# Swapping side chains on a minibinder for a GIY-YIG nuclease family protein

Our target was a GIY-YIG nuclease family protein from Alphaproteobacteria.

Target: MGTIVTWPGASGTSYRTELFPIGTQFNAVSGVYILCASTSPDRWTALYVGETQSLYDRLNANPGAHDGIVCASGCGATHIAVMRADGDALRLLVETDLRHSLNPPCNKQSVPAKTIADILG

Starting minibinder: QRAEDERLIDELADEIIDFFIGNEVFDEDEVEAYGPETVFGRIAAFFRDNGAEEGREFARRVLREELERRRAAAR

Structure prediction before any mutation:
């Protein structure tokens, strides 16, 4: 049983994620991920929110090619909080809601949103 | 534009219900964790009480309602 961290979305929804140390090897499954750092045992600060069709490809195979992950590492990220989600639209909804609430320092304005009011953002 | 909106609403509704099925959302604590007044929380509670088929229909309605609310606020 891993550590569960809950993150608030701008919508008021709370998203449960499982927390892993950076370096954890993931399967090639889809999900939303949050690079984060601890300020205390029960307090986590989000540094980057992303989504991917493959956690392995994004987080294990070539994380250095991803600007947001590089930025978060430079800001002191130690852990990755993961919420598995197979739906492409669902992942965009969750990512958008979390970005708007958490305003992570490493999320730049380069993530495209594909309407339905920019996935209810 | 409207046809694409409906396609994405349908897709998102199905994905939300499939997510709840995969997470076996059955008890009150799990539903409350999403927030009872939110899009997710309202859909989770309806899914728990009525099952997946009726849940998908309700989810589509909630998502259309939310889209309209956001568009009205932007005007």
């Amino acid at each position: 049983m891993g550590t569960i961290v809950t993150w608030p979305g701008a919508s008021g929804t709370s998203y449960r994620t499982e927390l892993f140390p950076i370096g954890t090897q993931f399967n090639a499954v889809s999900g939303v991920y949050i690079l984060c750092a601890s300020t205390s045992p029960d307090r986590w600060t989000a540094l980057y929110v992303g989504e991917t069709q493959s956690l392995y490809d994004r987080l294990n195979a070539n994380p250095g090619a991803h600007d947001g992950i590089v930025c978060a590492s430079g800001c002191g990220a130690t852990h990755i909080a993961v919420m598995r989600a197979d739906g492409d639209a669902l992942r965009l909804l969750v990512e958008t809601d979390l970005r708007h609430s958490l305003n992570p320092p490493c999320n730049k304005q380069s993530v495209p949103a594909k309407t339905i009011a920019d996935i209810l953002g | 534009q409207r046809a694409e909106d409906e396609r994405l609403i349908d897709e998102l509704a199905d994905e939300i219900i499939d997510f709840f099925i995969g997470n076996e959302v059955f008890d009150e604590d799990e539903v409350e964790a999403y927030g009872p007044e939110t899009v997710f929380g309202r859909i989770a509670a309806f899914f728990r009480d009525n099952g997946a088929e009726e849940g998908r229909e309700f989810a589509r309605r909630v998502l259309r309602e939310e889209l309209e609310r956001r568009r009205a606020a932007a005007r």

Every structure and binding effect here is a computed estimate, not a measurement.

## The first helix and its neighbours

We began with D5L+F19Y+Y34I+R70K. The binder's Asp5 and Tyr34 only grazed the target, while Phe19 lay against target Met83 and Leu90, and Arg70 hydrogen-bonded to the target's tail. These swaps yielded a far looser predicted binder. No reliable pose emerged, perhaps because lysine could not reproduce arginine's bonds.

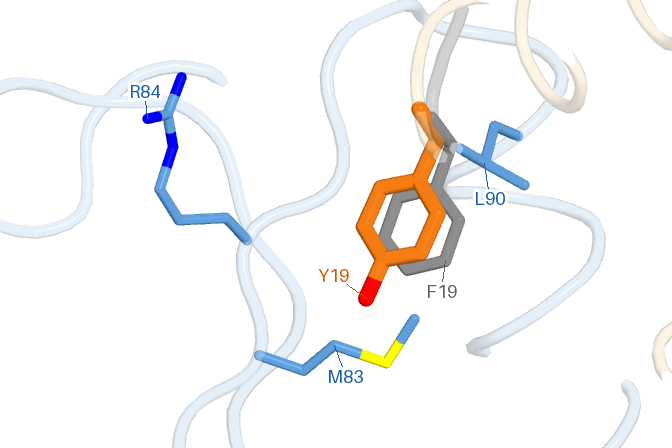
F19Y near target Met83, Arg84 and Leu90, with the old side chain gray, the new orange and the target blue. In every panel, a dashed line is a polar contact in that particular model; some don't hold up in repeat predictions, and the text doesn't count them.

Next came E15D+E30D. The binder's Glu15 hydrogen-bonded to the backbone of target Asp88, Ala89 and Leu90; Glu30 had no steady partner. Predicted binding paralleled the starting design, which we kept. Asp15 preserved those bonds, suggesting that either acid could cap this target helix, whose first backbone amides need acceptors.

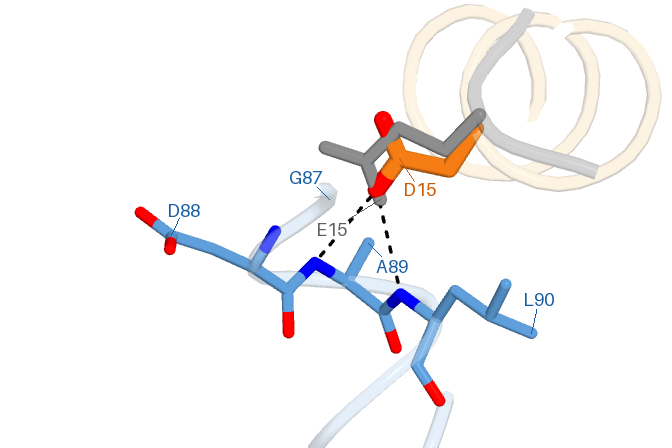
E15D beside target Gly87, Asp88, Ala89 and Leu90.

E15T+I16F+F19Q+R70E changed that cap, Phe19, Arg70 and the binder's Ile16, which brushed target Leu90 and Leu93. Introducing it lowered predicted binding sharply. The placement became uncertain, plausibly because both the capping acid and an aromatic contact were gone.

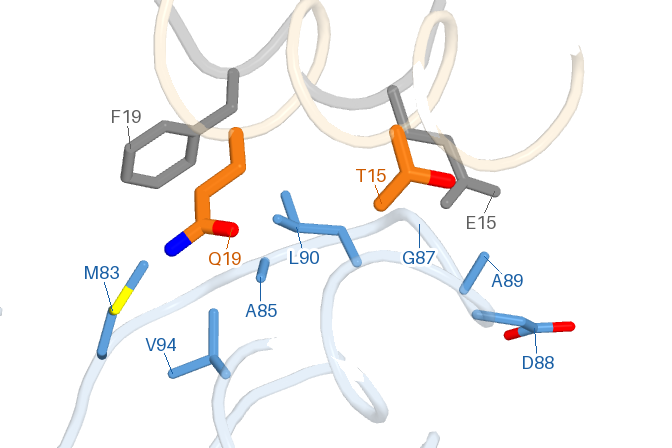
E15T+F19Q over the earlier pose, near target Met83 and Gly87 to Leu90.

## The loop and the outer contacts

In T38N+R70Q, the outgoing Thr38 had touched target Gly12 and hydrogen-bonded to Thr13, and Arg70 had bonded to the backbone of target Leu120 and Gly121. The pair was predicted to leave the binder holding much less tightly. It found no dependable pose; amide side chains may have lacked the right reach at either site.

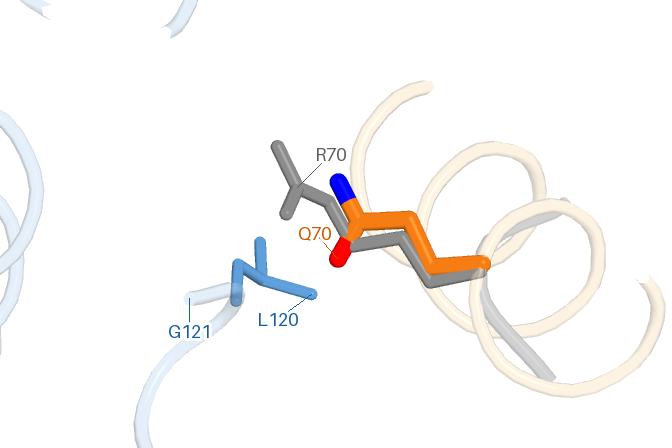
R70Q over the earlier pose, beside target Leu120 and Gly121.

Now take E11R+I21E+D29N+A33D. The binder's Glu11 rested on target Ala89, Ala33 skimmed target Ser14 and Arg16, and the others had no lasting contact. In prediction, this candidate badly underperformed the best design so far. Its pose was unresolved, and the old contacts offered little explanation.

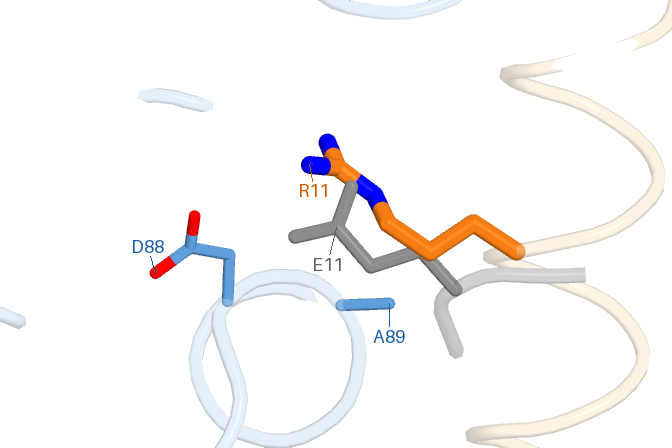
E11R near target Asp88 and Ala89.

F19R+T38D put charges where Phe19 had met target Met83 and Leu90, and where Thr38 had met target Thr13. It yielded a much looser modelled binder. No trustworthy arrangement appeared, and a charge on that greasy patch was one likely cost.

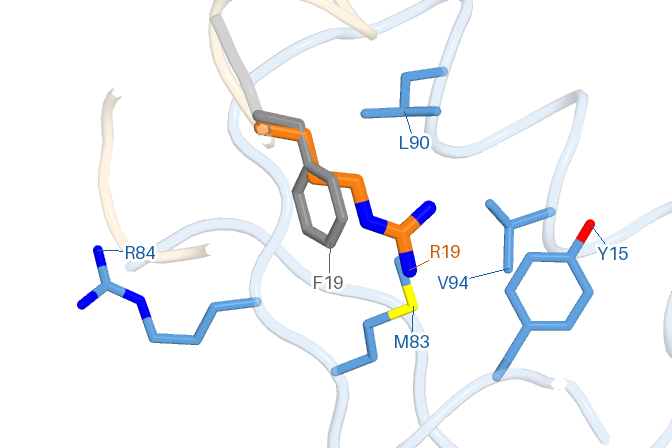
F19R over the earlier pose, near target Tyr15, Met83 and Leu90.

## Around the target's Leu90 and Leu93

In I16F+E24A+E30D+G55A, only the binder's Ile16 had reached the target, lightly, at Leu90 and Leu93. Predicted binding fell far below the best design so far. With no credible pose, we could not separate an interface effect from a disturbance of the binder's own fold.

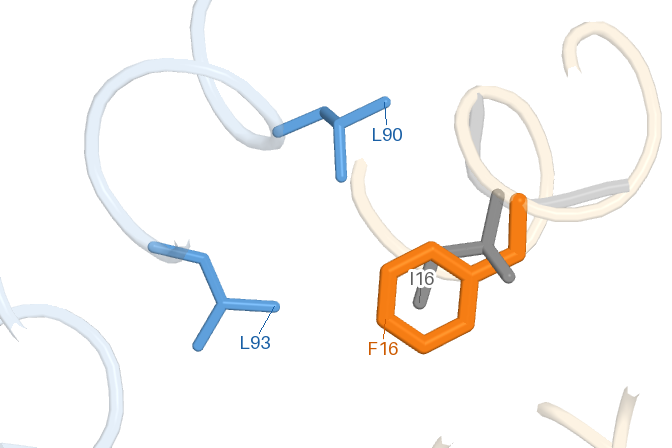
I16F over the earlier pose, beside target Leu90 and Leu93.

E11K+E15P+L67N+R70H replaced the binder's Glu11, its capping Glu15, and Leu67 and Arg70, which both leaned on target Leu120. Introducing it cut predicted binding steeply. The complex was left undefined. Proline cannot supply the cap and tends to break helices, making it a natural suspect.

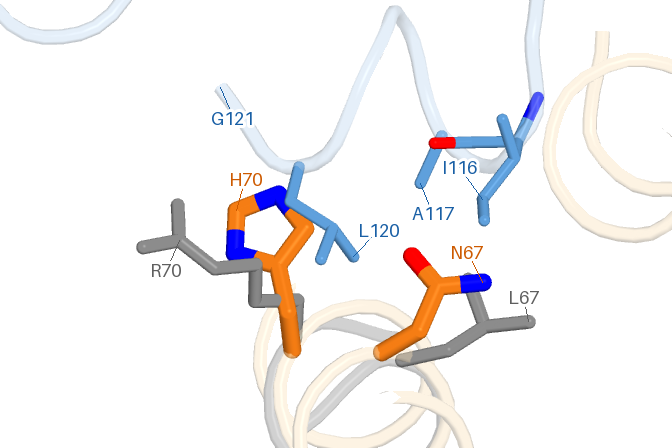
R70H+L67N over the earlier pose, near target Ile116, Ala117, Leu120 and Gly121.

Then came I16L+A33D+T38S+F40Y. Alongside the light contacts of Ile16 and Ala33 and the hydrogen bond of Thr38, this changed Phe40, which sat against target Thr13, Leu90 and Leu93. By prediction, it left the binder much less tightly bound. No firm pose formed; tyrosine's hydroxyl may have suited those leucines poorly.

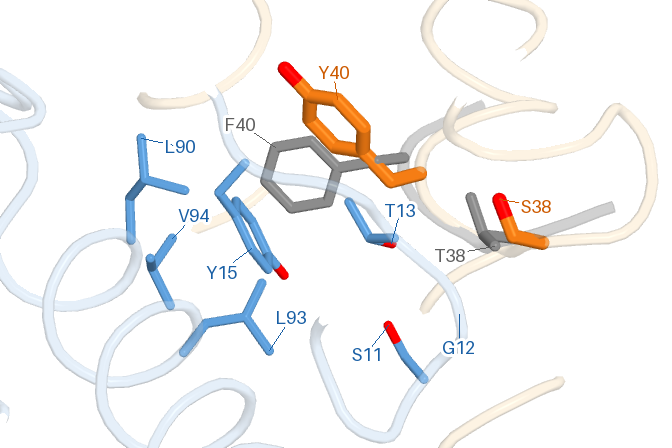
F40Y+T38S over the earlier pose, near target Gly12, Thr13, Leu90 and Leu93.

I16K+F19Y+F40Y+L67R altered three binder residues facing target Leu90, plus Leu67 on the target's tail. This candidate was predicted to trail the best design so far by a wide margin. Its position was unsettled, possibly because polar groups are costly to bury against hydrocarbon.

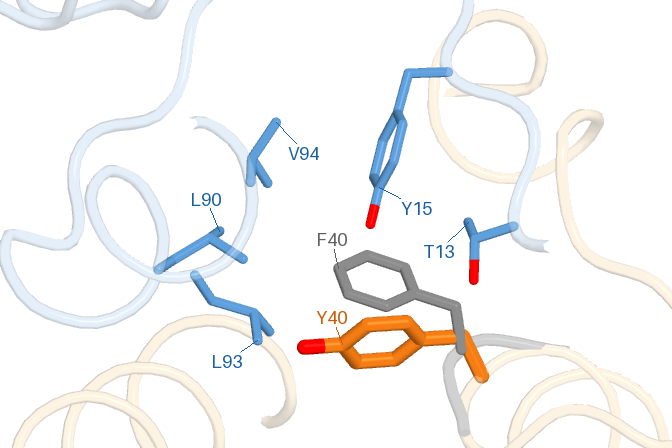
F40Y over the earlier pose, near target Thr13, Tyr15, Leu90 and Leu93.

Consider E11K+G22I+V31A+F40M. The binder's Glu11 had touched target Ala89 and Phe40 the leucine patch, while Gly22 and Val31 had no steady contacts. The swaps yielded a tighter predicted binder, and we carried all four forward. Lys11 formed a salt bridge with target Asp88, Ile22 grazed target Asp86, and Met40 touched target Thr13 and Leu90. The binder's Glu15 lost its bond to the Asp88 backbone and sat near that residue's like charge. The salt bridge may have paid for this, though no swap was tested alone.

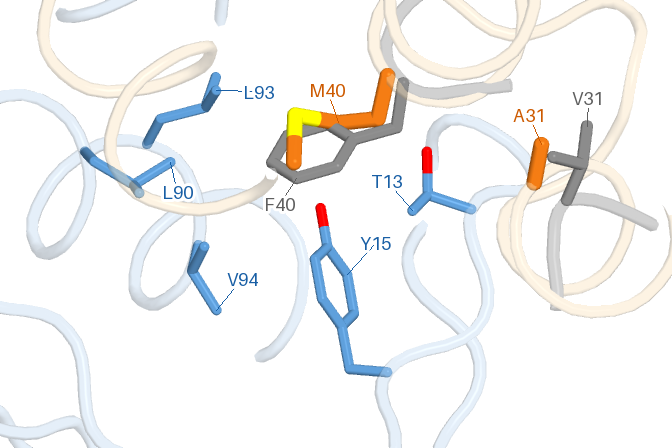
F40M+V31A, with target Thr13, Tyr15, Leu90, Leu93 and Val94.

## The helix cap and its surroundings

On that new background, K11R+E15S+I22T+M40I changed the salt bridge, the cap, and the binder's contacts with target Asp86 and Leu90. Its modelled binding greatly underperformed the best design so far. No convincing pose remained. Arginine kept the charge, but serine may have been too short to cap the helix.

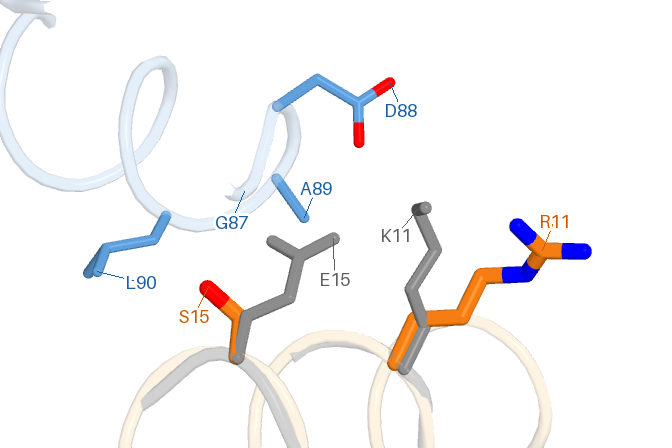
E15S+K11R over the earlier pose, beside target Gly87 to Leu90.

In Q1H+L12Y+M40Y+L67Y, the binder's Gln1 had been free of steady contacts, Leu12 had nestled against target Ala89, Leu90 and Leu93, Met40 against Thr13 and Leu90, and Leu67 against Ala117. Introducing these swaps greatly lowered predicted binding. The docking was unreliable, perhaps because bulky, polar-tipped rings fitted badly.

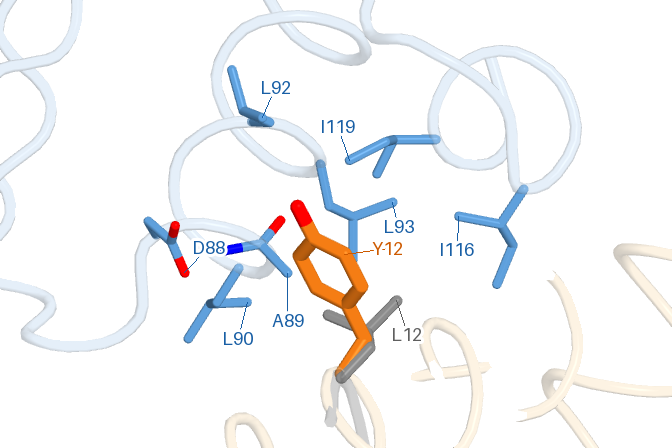
L12Y over the earlier pose, near target Ala89, Leu90, Leu93 and Ile116.

E15S+I16V+A33M+Y34M replaced the cap, the light touches of Ile16 and Ala33, and the binder's Tyr34, now resting on target Thr13. It was computed to leave binding far weaker. Again no clear pose emerged, consistent with a need for the acid at position 15, though not proof of it.

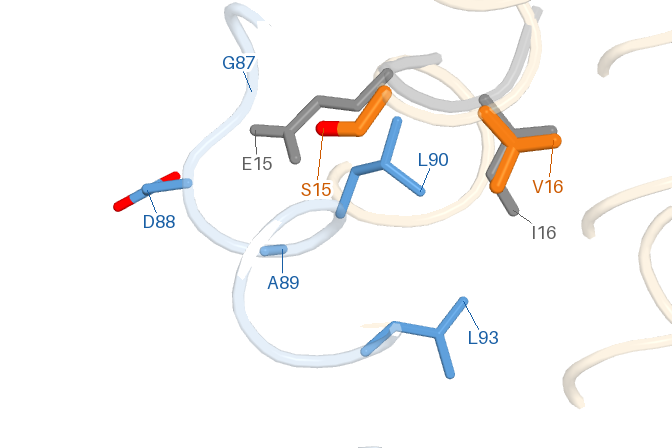
E15S+I16V over the earlier pose, near target Asp88, Ala89, Leu90 and Leu93.

With Q1R+L8T+F19T+T38Q, we changed the uninvolved Gln1, Leu8 on target Ile116, Phe19 on target Met83, Ala85 and Leu90, and Thr38 on target Gly12 and Thr13. The candidate fell far short of the best design so far in prediction. It lacked a secure placement; small threonines presumably covered less hydrophobic surface.

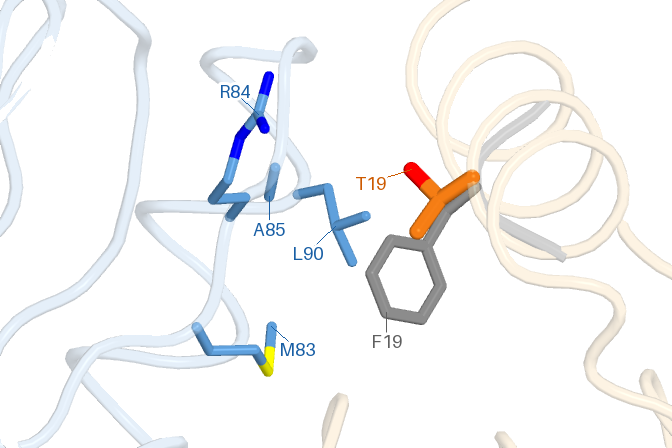
F19T over the earlier pose, near target Met83, Arg84, Ala85 and Leu90.

## The middle helices and the first helix

D29E+A45V changed two binder residues without steady target contacts. It yielded a tighter modelled binder, and both swaps were kept. Neither new side chain engaged the target, so the contacts did not explain the gain; an effect on the binder's own fold was possible.

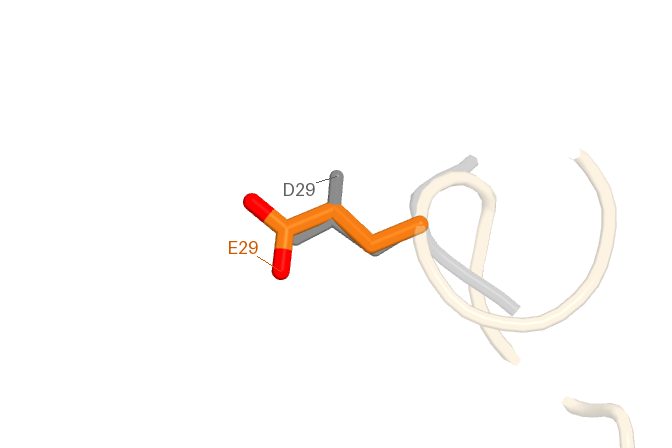
D29E, with no target residue close enough to draw.

K11E+I16F replaced Lys11, paired with target Asp88, and Ile16, by then seated on target Leu90. Predicted binding severely underperformed the best design so far, which we retained. Glu11 lost the salt bridge and only brushed target Ala89. Phe16 still met target Leu90, but the binder's Leu12 lost target Leu93. Charge reversal, crowding or both could have been responsible, even though Glu15 regained its bond to the target's Asp88 backbone.

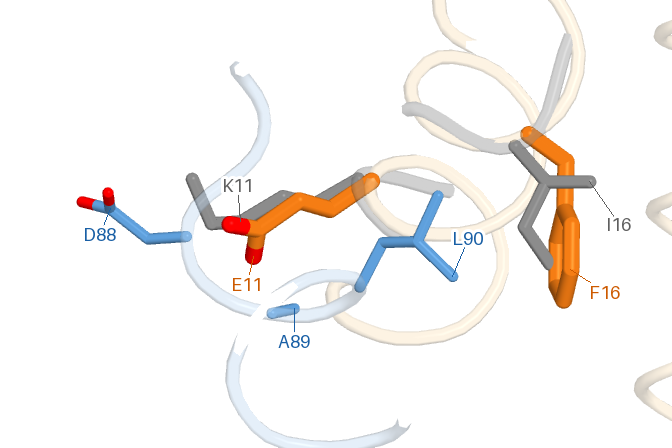
K11E+I16F beside target Asp88, Ala89 and Leu90.

## The whole interface

The best design overall carried E11K+G22I+D29E+V31A+F40M+A45V. It had a confidently modelled interface and was predicted to bind far better than the start.

Final minibinder: QRAEDERLIDKLADEIIDFFIINEVFDEEEAEAYGPETVMGRIAVFFRDNGAEEGREFARRVLREELERRRAAAR

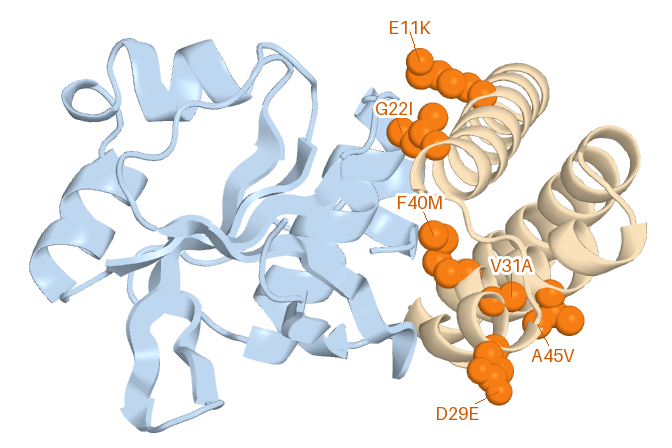
The final complex, with the target pale blue, the binder pale orange and the changed side chains as orange spheres.

So what did this target want? The predictions favored hydrophobic cover around its Leu90, from the binder's Leu12, Ile16, Phe19 and Met40. They favored an acid at binder position 15, glutamate or, on the starting background, aspartate, to cap the target helix, with Lys11 nearby to meet target Asp88.

At the edges, the favored design used Tyr34 and Thr38 to hold the target's Gly12 to Ser14, Ile22 and Asn23 to meet its Arg84, and Arg70 to hydrogen-bond to the backbone of its tail.

The predictions disfavored candidates that removed the capping acid, replaced Phe19, Thr38 or Arg70, put phenylalanine at position 16, or brought tyrosines or charges onto the leucine patch. Since swaps always came in groups, these were patterns rather than verdicts on single residues.